Side-chain substitutions in a minibinder against an Actinomycetota transcriptional regulator

The site on this target, a putative transcriptional regulator from Actinomycetota, posed a problem of mixed chemistry. Its largely helical surface placed aliphatic and aromatic side chains beside acidic and basic ones, so a binder had to cover nonpolar groups without cutting nearby charges off from water or a partner.

Target sequence: MHVEAQEMHELYARVCKAIAEPMRLSIIEELRDGDRTVGELVEALGTSQPNASQHLRMLSDRGILTARRDGNNVYYALTSHKIVQAVDLLCEFMREQGAQGRPED

Starting design, an 82-residue minibinder with three helices: MSAFEKRYEALKKTGNEELPIQFLIVAIALNVAAMSYEEYKESKSERKRAHYKEAYEKAAKFYKKQRAEFLKMLKEYIEANQ

Predicted structure:
Amino acid sequence: MHVEAQEMHELYARVCKAIAEPMRLSIIEELRDGDRTVGELVEALGTSQPNASQHLRMLSDRGILTARRDGNNVYYALTSHKIVQAVDLLCEFMREQGAQGRPED
Amino acid sequence: MSAFEKRYEALKKTGNEELPIQFLIVAIALNVAAMSYEEYKESKSERKRAHYKEAYEKAAKFYKKQRAEFLKMLKEYIEANQ
């Protein structure tokens, strides 16, 4: 039990680290209040389409985003509003991490 | 490969779209609570300790609620498929 609990903690930490990537957090923030096309996300995030698509696929594979096709556009949305609440908790935790430990220069 | 990934994939195979996402939400909340508690124990600054204690309390409350919901959803799924 104690060994399995520690393994579960480490496994869950890997999931949070995958979500805690700056571009992925930015994508989740852009989708907070509604869906967006890939093009809208690329423009809002100031990144390339291949880079944005890579992160979108990773979030979709983890069930965080859903995708739907409407004509020639693909729209992404958060699968559940509860994801926003969970990510907000992660972002609050990370706020002191950035202020404390990371060189910003 | 990981135990989390195996459980997530198994939940996806149920065909119930809500179970795997609720499992993910529980996992995130648990991890934030655990990380917050560890930082609280290790922080020497009163400001940082207060921050991580609050982060822990919020994450733990959310985790408990989401875990209860996950267990309810799982029970309902099992009963519906008997």
């Amino acid at each position: 039990m104690h060994v399995e609990a520690q393994e579960m903690h480490e496994l869950y930490a890997r999931v949070c680290k995958a979500i805690a990537e700056p571009m992925r957090l930015s994508i989740i923030e852009e989708l907070r209040d509604g869906d967006r096309t890939v093009g809208e996300l690329v423009e809002a995030l100031g990144t390339s389409q291949p880079n944005a698509s890579q992160h979108l696929r990773m979030l979709s594979d983890r069930g965080i985003l859903t995708a739907r096709r409407d004509g020639n556009n693909v729209y992404y949305a958060l699968t559940s509003h509860k994801i926003v609440q969970a990510v907000d908790l992660l972002c609050e935790f990370m706020r002191e991490q950035g202020a404390q430990g990371r060189p910003e220069d | 490969m990981s135990a989390f990934e195996k459980r997530y994939e198994a939940l996806k195979k149920t065909g119930n779209e809500e179970l795997p996402i609720q499992f993910l939400i529980v996992a995130i909340a648990l991890n934030v609570a655990a990380m917050s508690y560890e930082e609280y124990k290790e922080s020497k600054s009163e400001r940082k300790r207060a921050h991580y204690k609050e982060a822990y309390e919020k994450a733990a409350k959310f985790y408990k609620k989401q875990r209860a919901e996950f267990l309810k959803m799982l029970k309902e799924y099992i009963e519906a498929n008997q």

All structures and changes in binding described here were predicted by computation, not measured. Each trial was made on the current lead, initially the starting design, and compared with it.

(1) L24F replaced a leucine in binder helix 2 that lay against target Val15 and Ile64. Introducing it gave no appreciable shift in predicted binding, and it was not kept. The phenylalanine held both contacts and also reached target Ile19, suggesting room for a larger hydrophobe but little reward for one.

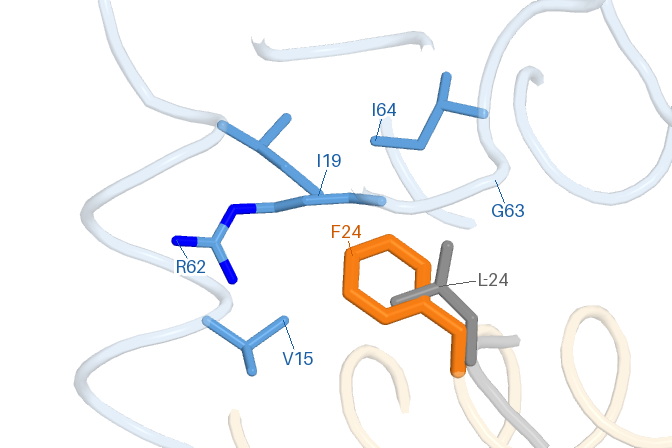
L24F, with the old side chain in gray, the new one in orange, and target Val15, Ile19, Arg62, Gly63 and Ile64 in blue. Dashes in these pictures mark polar contacts in a single prediction; some don't hold up in repeat predictions, and the text doesn't count them.

(2) L30V shortened a helix 2 leucine that rested on target Tyr12. When it was made, modelled binding was comparable, and the current lead stood. Valine still reached the ring, so the extra carbon of leucine appeared dispensable.

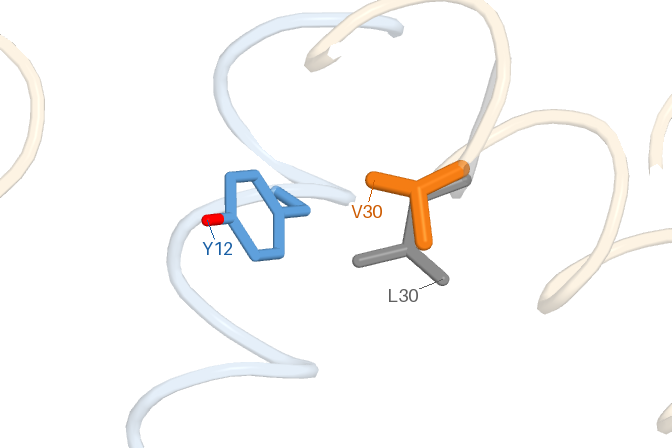
L30V beside target Tyr12.

(3) E39Q neutralized a helix 2 glutamate that touched target Phe93 and hydrogen-bonded to target Gln97. The computed verdict was a roughly equivalent binder, and glutamate stayed. Glutamine kept the contact with Phe93 but lost the hydrogen bond, which probably contributed little.

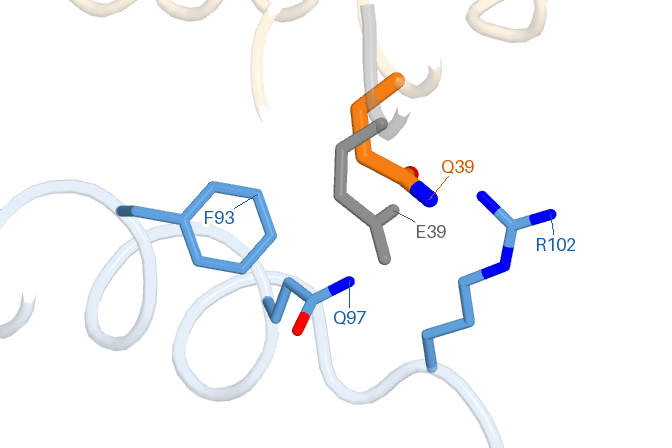
E39Q with target Phe93, Gln97 and Arg102.

(4) I25W/K48L altered binder Ile25, seated in helix 2 against target Lys82 and Ile83, and binder Lys48 in helix 3, which only grazed target Glu96 and Gln100. The calculation suggested far poorer binding, and the pair was dropped. The variant could not be placed reliably on the target. Tryptophan may have been too bulky for the isoleucine's space, but the two substitutions were not separated.

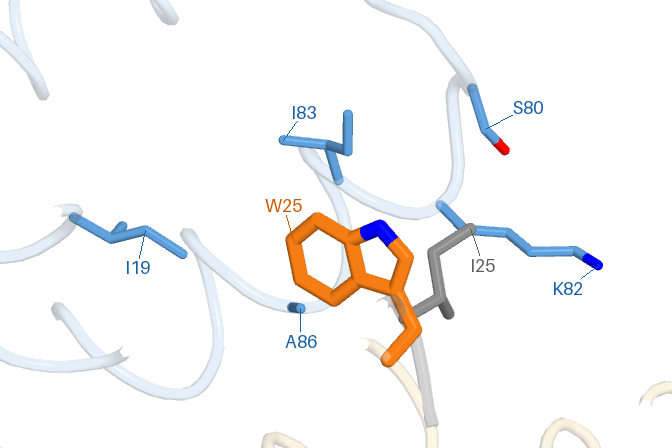
I25W with target Ile19, Ser80, Lys82, Ile83 and Ala86.

(5) Y52L/A59E changed two residues in binder helix 3. Tyr52 lay across target Phe93 and Glu96 and hydrogen-bonded to target Gln97, while Ala59 just brushed target Leu89. With this pair, the binder was expected to bind far less tightly, and neither substitution was kept. No dependable model of the complex emerged. A carboxylate forced against the nonpolar Leu89 was one plausible cause, although the leucine could also have played a part.

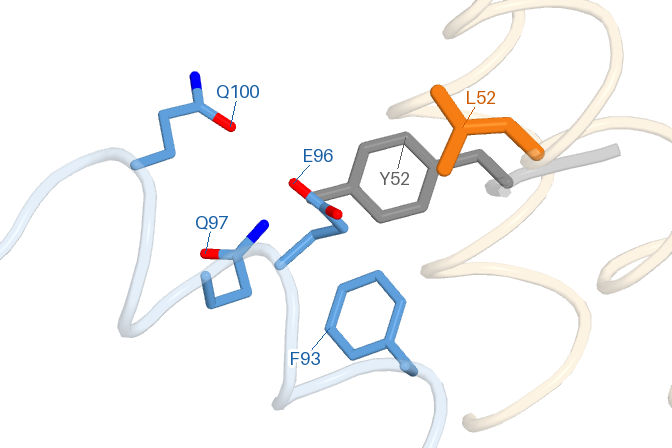
Y52L, laid onto the earlier design's pose, with target Phe93, Glu96, Gln97 and Gln100.

(6) Y8F/A55V removed the hydroxyl from binder Tyr8, a helix 1 residue hydrogen-bonded to the backbone of target Arg62, and enlarged binder Ala55 in helix 3, which had no consistent contact. Introducing the pair improved predicted binding, and this variant became the current lead. Binder Phe8 leaned on target Arg62, and binder Val55 met target Glu92 and Phe93. Elsewhere, binder Lys12 gained a hydrogen bond to the backbone of target Asp61, while binder Ile21 and Leu24 reached target Ser80 and Ile19, respectively. Valine may have filled a small gap, but neither substitution could be credited alone.

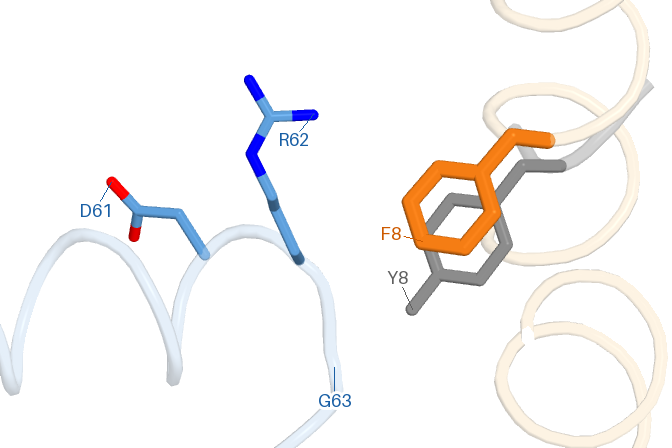
Y8F with target Asp61, Arg62 and Gly63.

(7) E39K/V55A reversed the charge of binder Glu39, which contacted target Phe93 and Gln97, and trimmed binder Val55, which touched target Glu92 and Phe93. When both were made, predicted binding was poorer, so the current lead stood. Lysine touched Phe93 without bonding to Gln97, and alanine fell out of contact. Binder Ile21 also lost target Ile64 and Ser80, and binder Leu24 lost target Ile19. Since E39Q had shed the same hydrogen bond harmlessly, the missing valine or the new positive charge seemed the likelier cause.

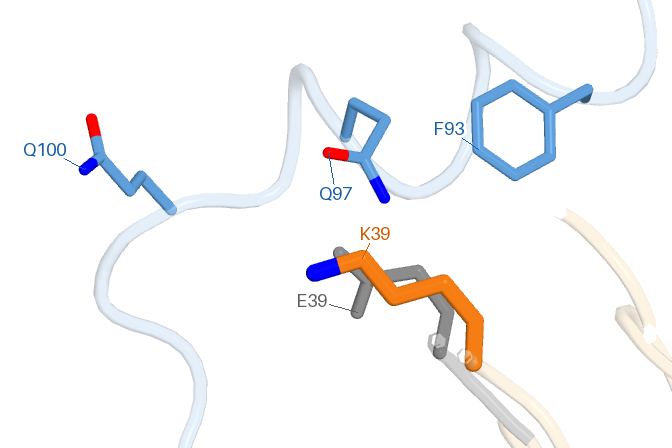
E39K with target Phe93, Gln97 and Gln100.

(8) V55H put an imidazole where the binder's valine met target Glu92 and Phe93. The computed verdict was a severely impaired binder, and valine stayed. Histidine touched Phe93 and hydrogen-bonded to the backbone of target Leu89. However, binder Arg47 lost its salt bridge to target Glu96, and binder His51 its hydrogen bond to the Glu92 backbone. The larger, more polar ring probably unseated this stretch of helix 3.

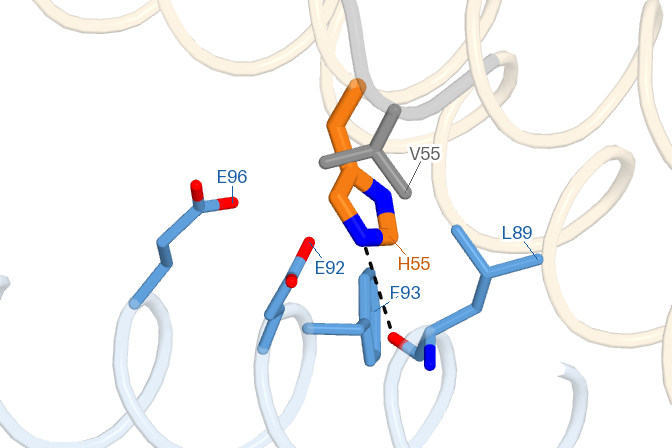
V55H with target Leu89, Glu92, Phe93 and Glu96.

(9) N31V replaced a helix 2 asparagine lying against target Tyr12 and Cys16. The calculation suggested better binding, and the substitution joined the current lead. Valine nestled against target Leu11 and Tyr12. Binder Glu5, Ile28 and Leu30 gained contacts with target Arg14, Val15 and Met1, respectively, while binder Phe4 lost Val15. An amide is costly to strip of water, so a hydrocarbon of similar size probably suited this nonpolar patch better.

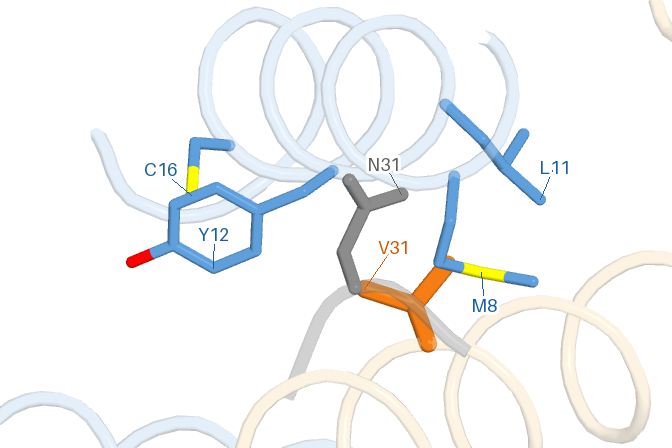
N31V with target Met8, Leu11, Tyr12 and Cys16.

(10) K65E reversed the charge of a helix 3 lysine that had no lasting contact with the target. With it, the binder was expected to bind about as tightly, and it was not adopted. Glutamate found no partner either, which likely explained the indifference.

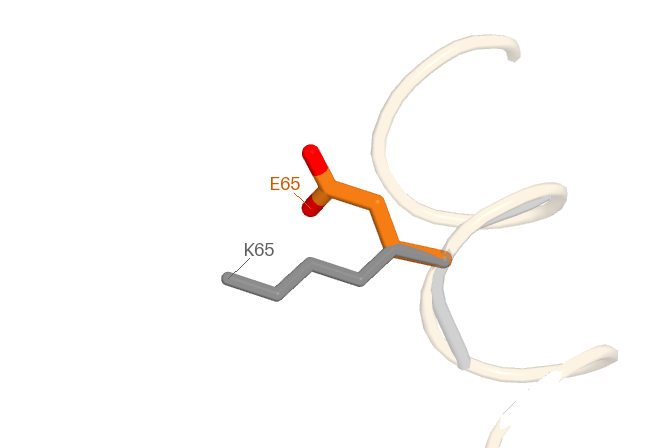
K65E, with no target residue near enough to draw.

(11) S2R/Q66R replaced binder Ser2, a loop residue touching target Arg14, and binder Gln66 in helix 3, which lay against target Lys82 and hydrogen-bonded to it. Introducing both gave a steep decline in predicted binding, and they were discarded. Binder Arg2 made no stable contact, while binder Arg66 held its positive charge close to that of Lys82. Hydrogen bonds from binder Gln22 to Lys82 and from binder Tyr52 to target Gln97 disappeared, as did the contact of binder Lys58 with target Leu89. Repulsion was plausible at either site, since both adjoined a basic target residue.

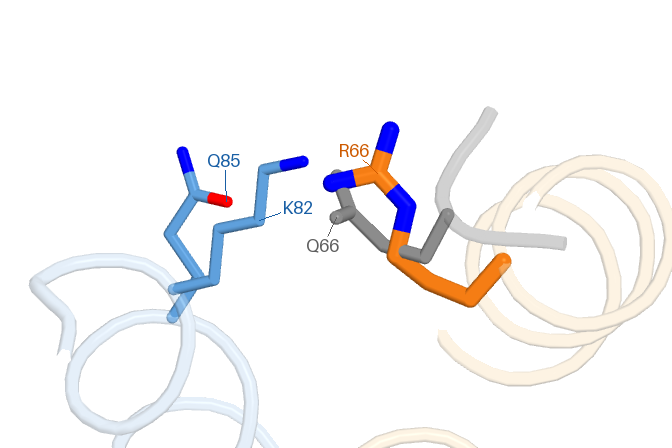
Q66R with target Lys82 and Gln85.

(12) E38S shortened a helix 2 glutamate hydrogen-bonded to target His9. When it was made, modelled binding was comparable, and glutamate was retained. Serine fell short of the target, and binder Leu30 lost target Met1, so neither interaction appeared to carry much weight.

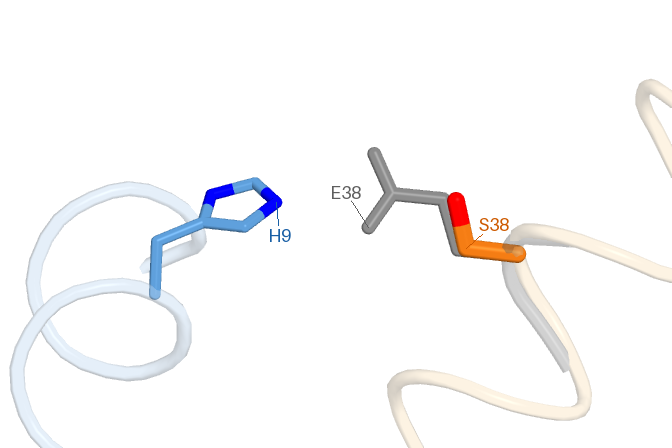
E38S with target His9.

(13) Y52A removed the helix 3 ring that covered target Phe93 and Glu96 and hydrogen-bonded to target Gln97. The computed verdict was an essentially equivalent binder, and the current lead stood. Alanine made no regular contact, and binder Ser36 came against Phe93 as binder Glu39 left it. The tyrosine thus seemed dispensable despite its contacts. This pointed toward A59E as the trouble in trial 5, although leucine at position 52 was never tested alone.

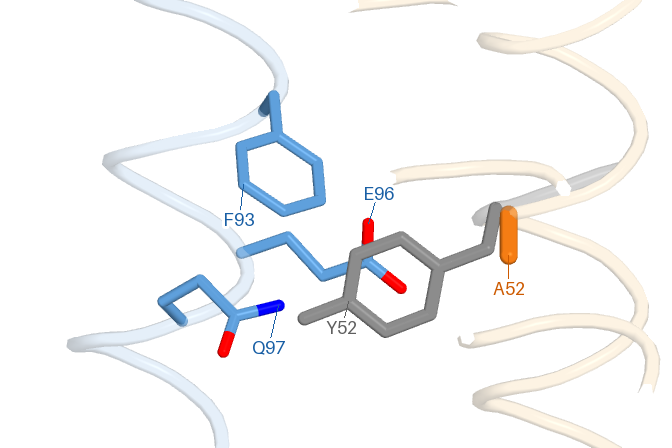
Y52A with target Phe93, Glu96 and Gln97.

(14) E18L replaced a helix 2 glutamate that had no persistent target contact. The calculation suggested better binding, and the substitution was carried into the current lead. Leucine only skimmed target Thr79, and binder Leu30 lost target Met1, so the contacts did not explain the gain. Removing a charge from the rim of the interface may have helped.

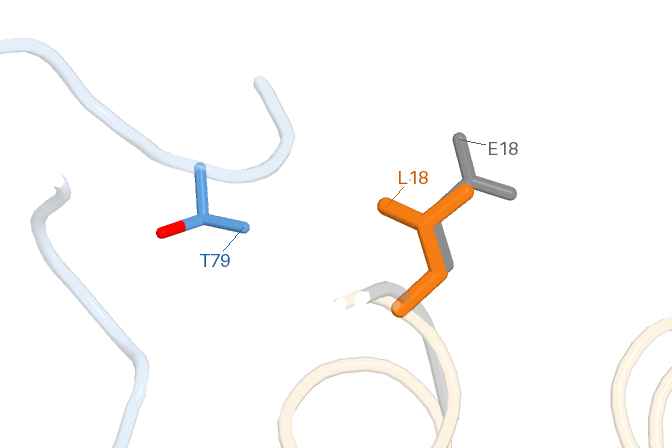
E18L with target Thr79.

(15) E79K reversed a charge in binder helix 3, at a glutamate that did not engage the target. With it, the binder was expected to bind about as tightly, and it was left out. Lysine likewise stayed out of contact, presumably facing solvent. Binder Leu24 picked up target Ile19 without evident benefit.

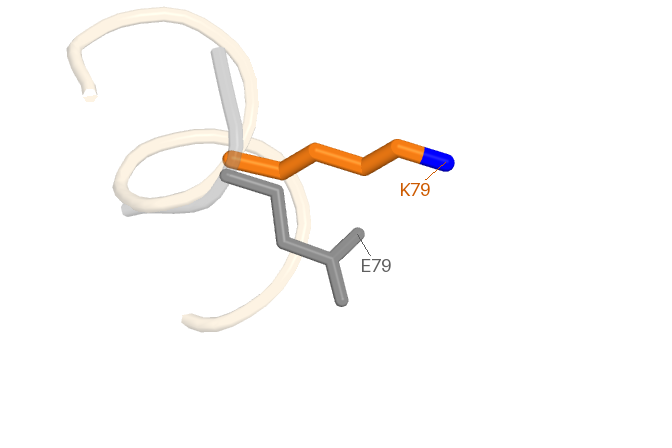
E79K, with no target residue near enough to draw.

(16) S45H enlarged a binder loop serine that had no regular partner on the target. Introducing it gave no real shift in predicted binding, and serine stayed. Histidine touched and hydrogen-bonded to target Asp105, but this residue ended the chain and may have been too mobile to provide an anchor.

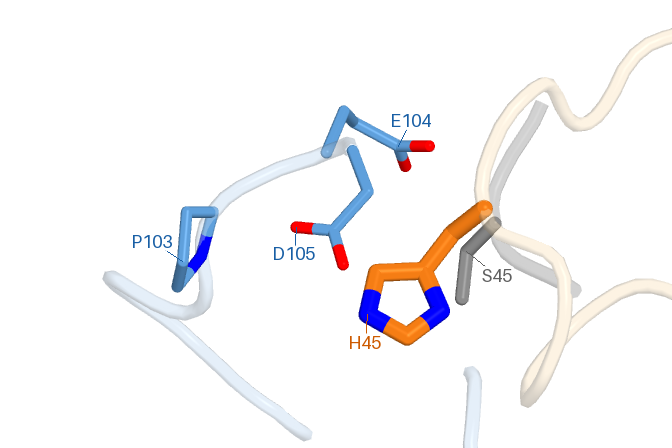
S45H with target Pro103, Glu104 and Asp105.

(17) F4M exchanged a helix 1 phenylalanine resting on target Leu11 for a flexible thioether. When it was made, modelled binding was comparable, and the current lead was unchanged. Methionine still covered Leu11, suggesting that either hydrophobe could serve. Binder Leu24 and Val31 gained target Ile19 and Cys16, respectively, while binder Ile28 lost target Val15.

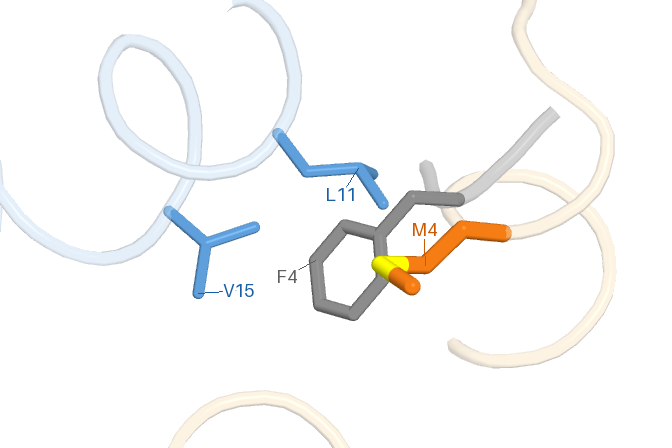
F4M with target Leu11 and Val15.

The best design overall was the variant from trial 14. It carried Y8F/E18L/N31V/A55V and was predicted to bind far better than the starting design, with a confidently modelled interface.

Final sequence: MSAFEKRFEALKKTGNELLPIQFLIVAIALVVAAMSYEEYKESKSERKRAHYKEVYEKAAKFYKKQRAEFLKMLKEYIEANQ

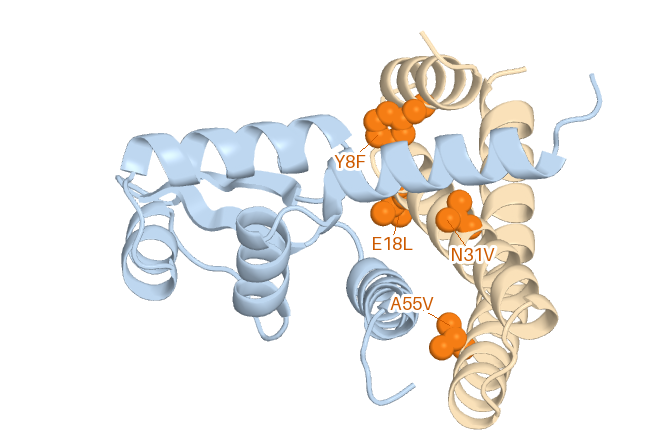
The whole final complex, with the target in pale blue, the binder in pale orange and the side chains of Y8F/E18L/N31V/A55V as orange spheres.

The predictions favored a nonpolar core along binder helix 2. There Ile21, Leu24, Ile25, Ile28, Val32 and Met35 covered a target surface that included Tyr12, Val15, Ile19, Ile64, Ile83, Leu89 and Phe93, with support from binder Phe62 in helix 3. Most of these positions were not varied, so their importance rested on the modelled structure. Binder position 31 favored valine over an amide, and position 18 leucine over glutamate. Position 55 appeared to need a compact hydrophobe against target Phe93, although the gain with valine came together with phenylalanine at position 8. Beside the core, the neutral amides of binder Gln22 and Gln66 served as partners for target Lys82.

The predictions argued most directly against histidine at binder position 55. Paired substitutions also cautioned, less certainly, against great bulk at 25, an acid at 59, and positive charge at 2, 39 or 66. Binder positions 4, 24 and 30 tolerated the alternative hydrophobes tried, and gaining or losing a hydrogen bond at 38, 39, 45 or 52 mattered little in itself. On the whole, predicted binding favored well-fitted nonpolar side chains over additional polar contacts.